Designing a nanobody against a bacterial haloacid dehalogenase

The target is a bacterial haloacid dehalogenase: MNFLYDIGRVLLDFDFESSLSRLLPADCVNPRARLERLLERKDDFEAGKIEADAYIEWALGVMGSGASADQFRDAWRSIFTPNEPMWECVRELSAKGHRLILFSNINSIHCPWIFEKYPEFSLFDGAVLSYEVGTIKPQAEIYKHAFDAHRLDPGSTLYIDDLPENIAAGRAHGLHCWQYDLRDHESFEHWLGNFDL

The starting nanobody, numbered sequentially along its chain, is: EVQLVESGGGTVQPGGSLRLSCEVSGTFLFIKVMGWDRQAPGKQRELVATITVNGNTNYADSVKGRFAISRDKDKNTVYLEMNNLKPEDTAVYYCDVDYIESETGERIRSWGQGTQVTVSS

All structures and outcomes here are computer predictions, and none has been confirmed by experiment.

1. Q: In the binder's CDR3, E103 only grazes target E132. What does E103→G do?
A: Predicted binding is improved, and this mutant becomes the baseline. The backbone of G103 now hydrogen-bonds to E132. Removing a negative charge near another probably helps, and glycine's flexibility may let the loop settle closer.

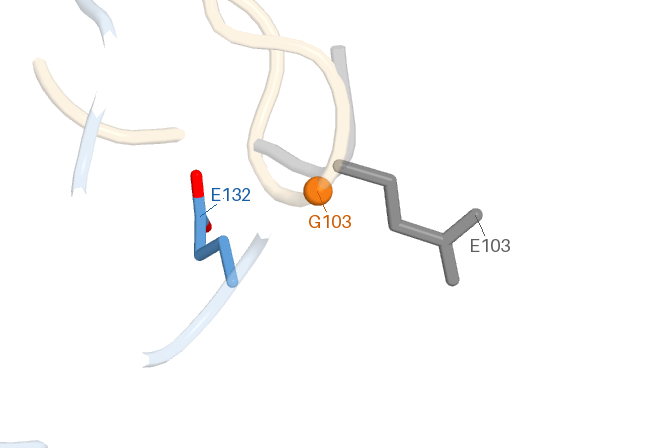
E103→G beside target E132, with the old side chain gray, the new one orange and target residues blue. Only one of the repeated predictions is pictured each time, with dashes for its possible hydrogen bonds; some don't hold up in repeat predictions, and the text doesn't count them.

2. Q: Binder L29 in CDR1 rests against target F115 and L129, and V53 in CDR2 against target P119 and S122. What follows from L29→P with V53→P?
A: Predicted binding is greatly reduced, and no reliable pose emerges. Proline restricts the backbone and cannot donate a hydrogen bond, so either replacement could distort its loop.

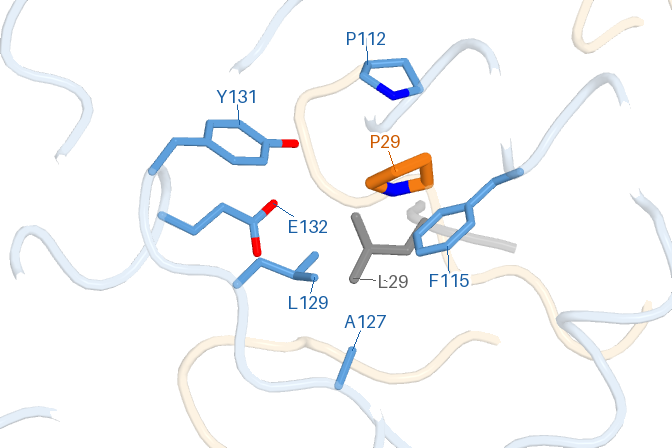
L29→P among target residues including F115, A127 and L129.

3. Q: Binder F30 in CDR1 nestles among target F115, F121, S122 and F124, while S102 in CDR3 hydrogen-bonds to target E132. How do F30→L and S102→I fare together?
A: The pair sharply reduces predicted binding. L30 keeps the other contacts but misses F124, and I102, lacking a hydroxyl, merely brushes E132. Poorer filling of the aromatic patch, the lost hydrogen bond, or both could be responsible.

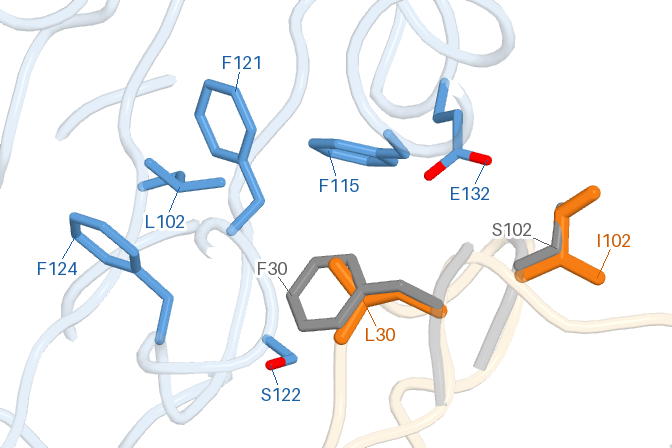
F30→L and S102→I with target F115, F121, S122, F124 and E132.

4. Q: In the baseline, F30 occupies that aromatic patch, I100 in CDR3 lies against target D125 and G126, and S102 and G103 bond to target E132. What about F30→L, I100→Y, S102→N and G103→Y?
A: Predicted binding is much reduced, and the mutant cannot be placed with confidence. The tyrosines may crowd CDR3, but with so many contacts altered, no single replacement can be blamed.

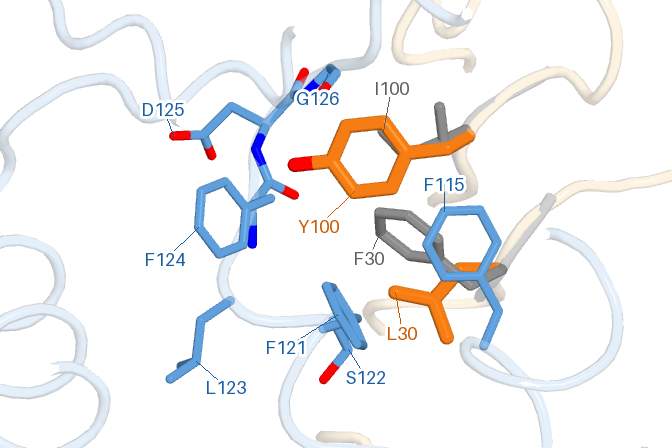
F30→L and I100→Y, laid onto the baseline's pose, near target F115, F121, F124, D125 and G126.

5. Q: Binder G105 in CDR3 forms a backbone-to-backbone hydrogen bond with target A127. F30 touches the aromatic patch, V53 touches P119 and S122, and G103 bonds to E132. What comes of F30→L, V53→F, G103→Y and G105→Q?
A: Again there is a large reduction in predicted binding, despite new contacts. F53 extends to target E120 and L123, and binder I31 makes a backbone hydrogen bond to target S122. Q105 keeps the A127 bond, leans on A127 and L129, and bonds to the L129 backbone. However, L30 loses S122 and F124, and Y103 has no lasting contact. These losses may outweigh the gains.

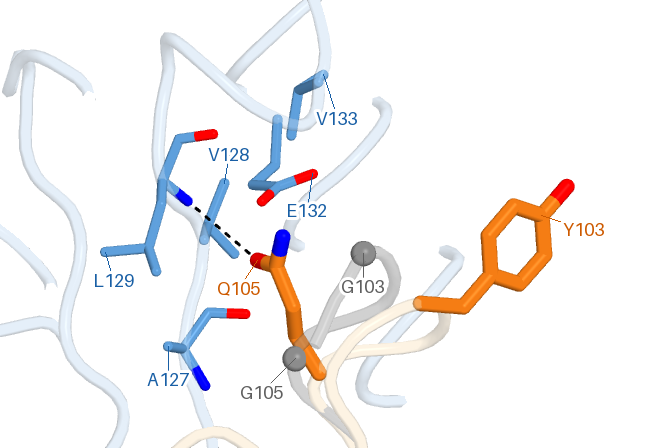
G105→Q and G103→Y near target A127, L129 and E132.

6. Q: Binder K32 in CDR1 hydrogen-bonds to the backbone of target S122 and F124 and forms a salt bridge with D125. What happens with K32→L?
A: This replacement alone greatly reduces predicted binding. The binder shifts, with L32 lying against F115 and S122. Binder L29 leaves target F115 and L129 for E132, while F30 loses F121 and picks up C111 and P112. Lysine's charged tip, which can satisfy backbone carbonyls and a carboxylate together, appears to anchor the pose.

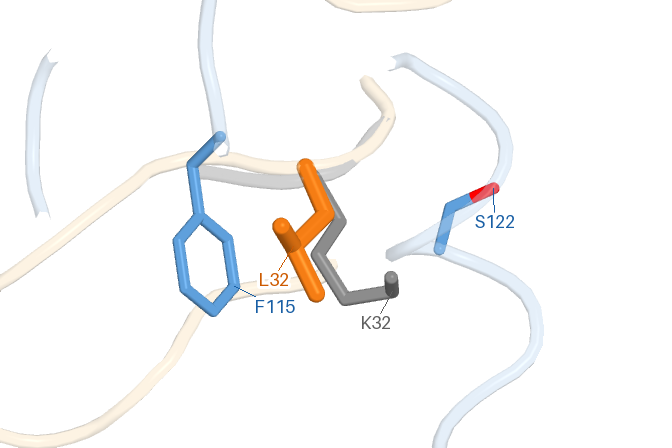
K32→L with target F115 and S122, the old binder laid onto the new pose.

7. Q: Binder V53 touches target P119 and S122, whereas N56 and N58 in CDR2 and I108 in CDR3 have no persistent target contact. What is the effect of V53→T, N56→D, N58→K and I108→Q?
A: Predicted binding is improved, and all four replacements enter the baseline. T53 touches only S122, and the others still make no stable contact. Binder N54 gains a hydrogen bond to S122, which may contribute, though the benefit cannot be assigned to one replacement.

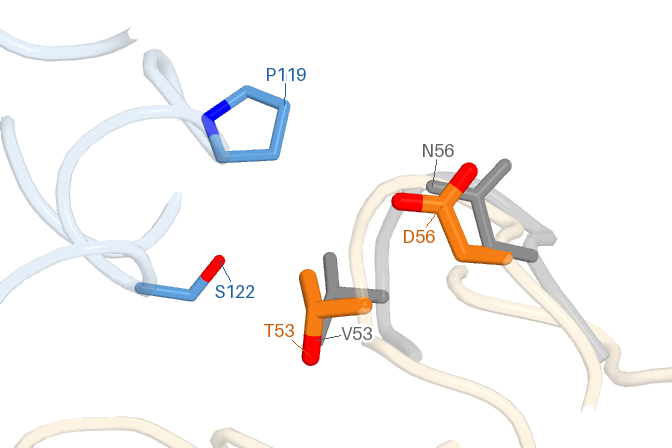
V53→T and N56→D, shown with target P119 and S122.

8. Q: Binder L29 still sits against target F115 and L129. How does L29→M compare?
A: Predicted binding is reduced, so leucine stays. M29 keeps those contacts and reaches A127, but binder S102 loses its hydrogen bond to target E132. The longer, more flexible methionine may disturb the neighboring CDR3.

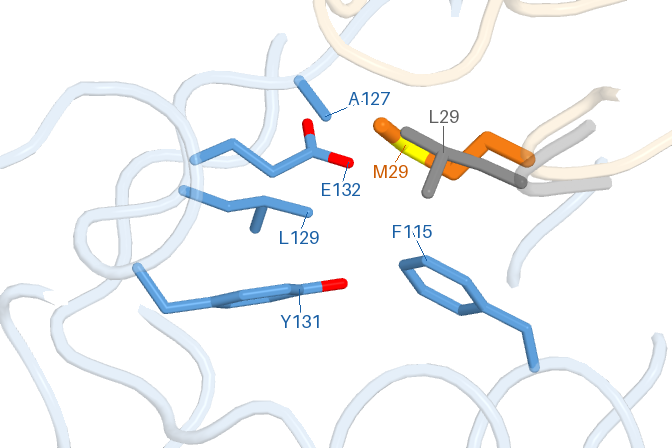
L29→M near target F115, A127, L129 and E132.

9. Q: Binder K32 engages target S122, F124 and D125, and T53 touches S122. In CDR3, T104 skims target A127 and E132, and G105 bonds to A127. What results from K32→M, T53→S, T104→V and G105→Y?
A: No dependable pose is found, and predicted binding is greatly reduced. Like leucine, methionine lacks lysine's charge, making K32→M a likely cause, although the other replacements may add to the loss.

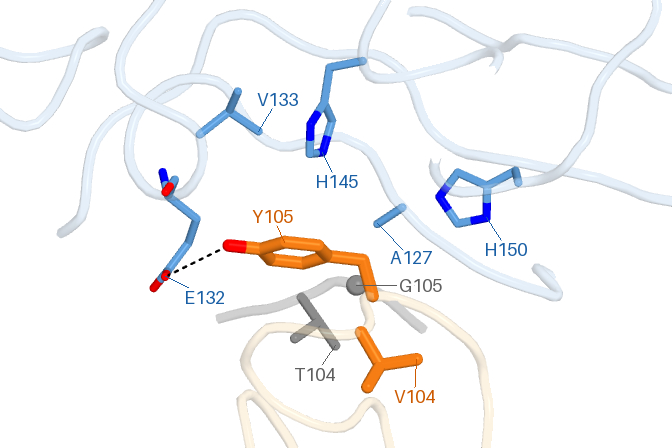
G105→Y and T104→V near target A127, E132 and H150.

10. Q: Binder V33 in CDR1 has no regular contact with the target, and N54 in CDR2 hydrogen-bonds to target S122. Where do V33→S and N54→L lead?
A: They improve predicted binding and become part of the baseline. L54 trades the hydrogen bond for packing against target P119, E120 and L123, while S33 remains out of steady contact. Covering the nonpolar parts of this helical stretch is a plausible reason, but an indirect effect of S33 cannot be excluded.

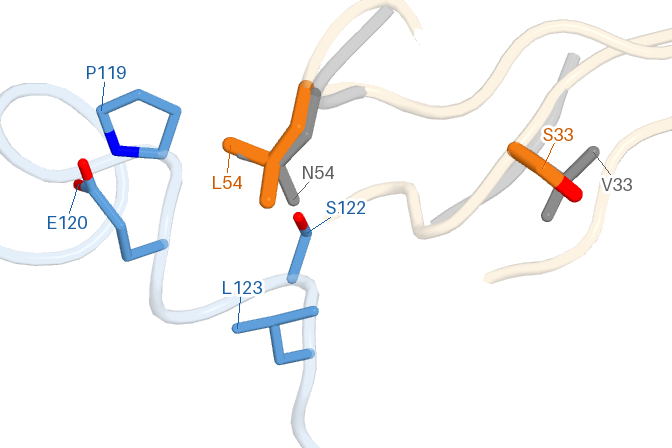
N54→L and V33→S, shown with target P119, E120, S122 and L123.

11. Q: Binder T53 lies against target S122. What does the reversal T53→V bring?
A: Predicted binding is essentially unchanged, and the baseline keeps threonine. V53 regains P119 alongside S122. The two side chains have similar shapes, and in this setting neither the hydroxyl nor the extra contact seems to matter much.

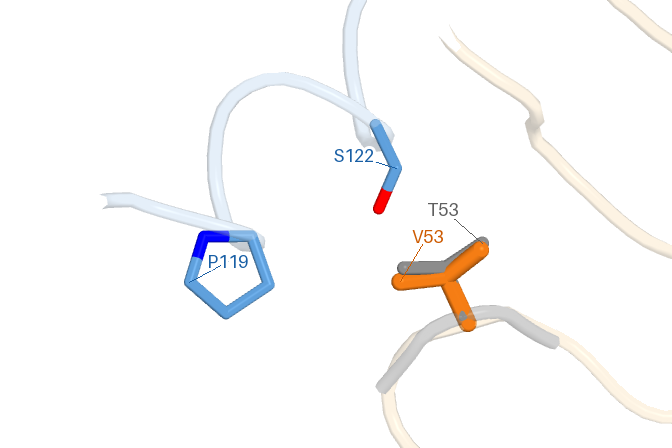
T53→V beside target P119 and S122.

12. Q: Binder K32 engages target S122, F124 and D125, T53 touches S122, L54 covers P119, E120 and L123, and G105 bonds to A127. How does a mutant with K32→R, T53→I, L54→N and G105→L do?
A: Its predicted binding is heavily reduced, and its position on the target is uncertain. Arginine keeps the charge, but its broader tip may not fit where lysine does. The other replacements give up leucine's packing and add bulk, so the cause stays unresolved.

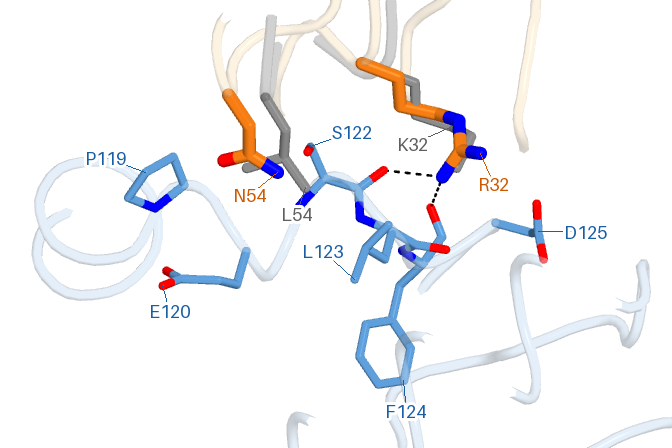
K32→R and L54→N near target P119, E120, S122, L123, F124 and D125.

13. Q: Binder I100 rests on target D125 and G126. What does the shorter side chain of I100→V do?
A: It leaves predicted binding about unchanged, and isoleucine is retained. V100 still touches G126 but no longer D125, suggesting that the latter contact adds little.

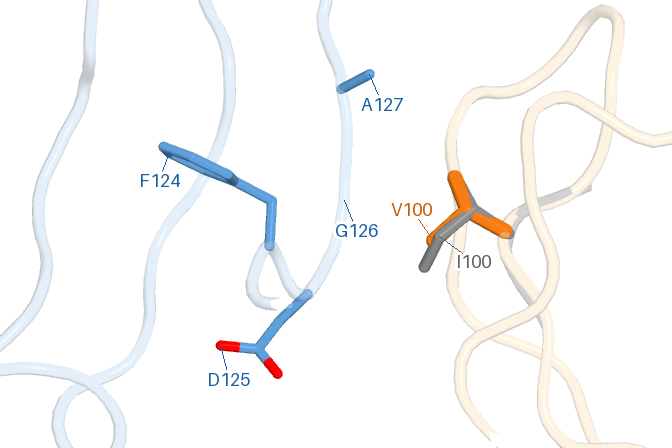
I100→V near target D125 and G126.

14. Q: From the same I100, lying on target D125 and G126, what does removing the side chain with I100→G do?
A: Predicted binding is greatly reduced and the pose moves. G100 hardly reaches D125. Binder E101 gains a salt bridge with target R99, a backbone bond with D125 and a hydrogen bond to H150. Meanwhile, binder G103 and G105 lose their bonds to E132 and A127, and F30 loses F121. Since valine is tolerated, a branched side chain here probably both packs and holds CDR3 in shape.

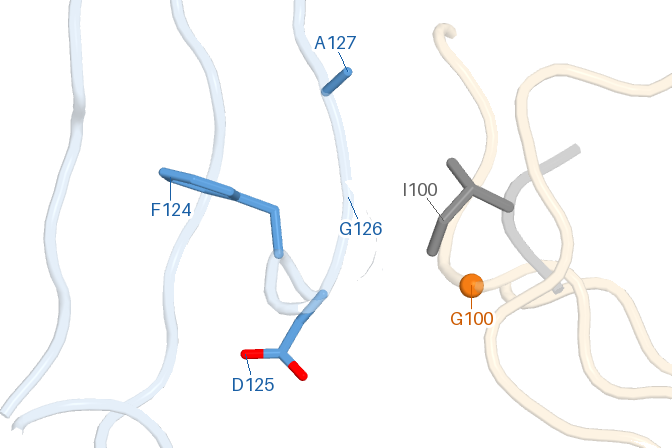
I100→G near target D125, G126 and A127.

15. Q: Binder I100 contacts target D125 and G126, while R109 in CDR3 has no sustained contact. What happens when I100→V is joined by R109→H?
A: Predicted binding is nearly unchanged, so the baseline stands. V100 again touches only G126, and H109 makes no lasting contact. Binder R107 adds packing against target D125, with no evident benefit.

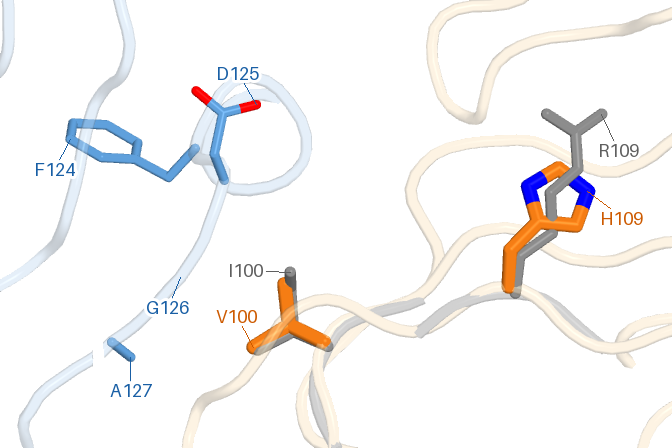
I100→V and R109→H, shown with target D125 and G126.

The best design overall is mutant 10, which carries V33→S, V53→T, N54→L, N56→D, N58→K, E103→G and I108→Q. Its interface is modelled with confidence, and its predicted binding is greatly improved over the start.

Its sequence is: EVQLVESGGGTVQPGGSLRLSCEVSGTFLFIKSMGWDRQAPGKQRELVATITTLGDTKYADSVKGRFAISRDKDKNTVYLEMNNLKPEDTAVYYCDVDYIESGTGERQRSWGQGTQVTVSS

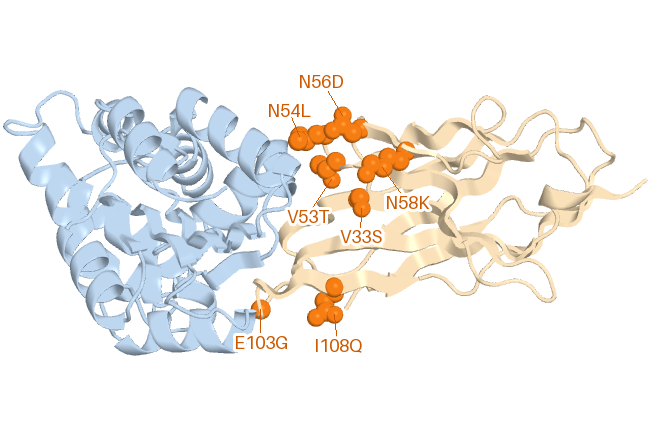
The final complex, with the target pale blue, the binder pale orange and side chains that differ from the start as orange spheres.

Against this target, the predictions favor nonpolar packing around a charged anchor. Binder K32 supplies the anchor, bonding to the backbone of target S122 and F124 and pairing with D125, which binder R107 also engages. Binder L29 suits target F115 and L129 better than methionine does. Binder F30 fills the patch of F115, F121, S122 and F124; every mutant with leucine there has much reduced predicted binding, though each carries other replacements.

In CDR2, the predictions accept threonine or valine at binder position 53 and favor L54, tested together with S33, over target P119, E120 and L123. In CDR3, they favor isoleucine or valine at position 100 against target G126, glycine at 103 for a backbone bond to E132, and keeping the backbone bond from 105 to A127.

They argue against an uncharged residue at 32, glycine at 100 and glutamate at 103, and more tentatively against prolines at 29 and 53 or tyrosine at 103. New contacts tend not to improve predicted binding when they come at the cost of the established ones.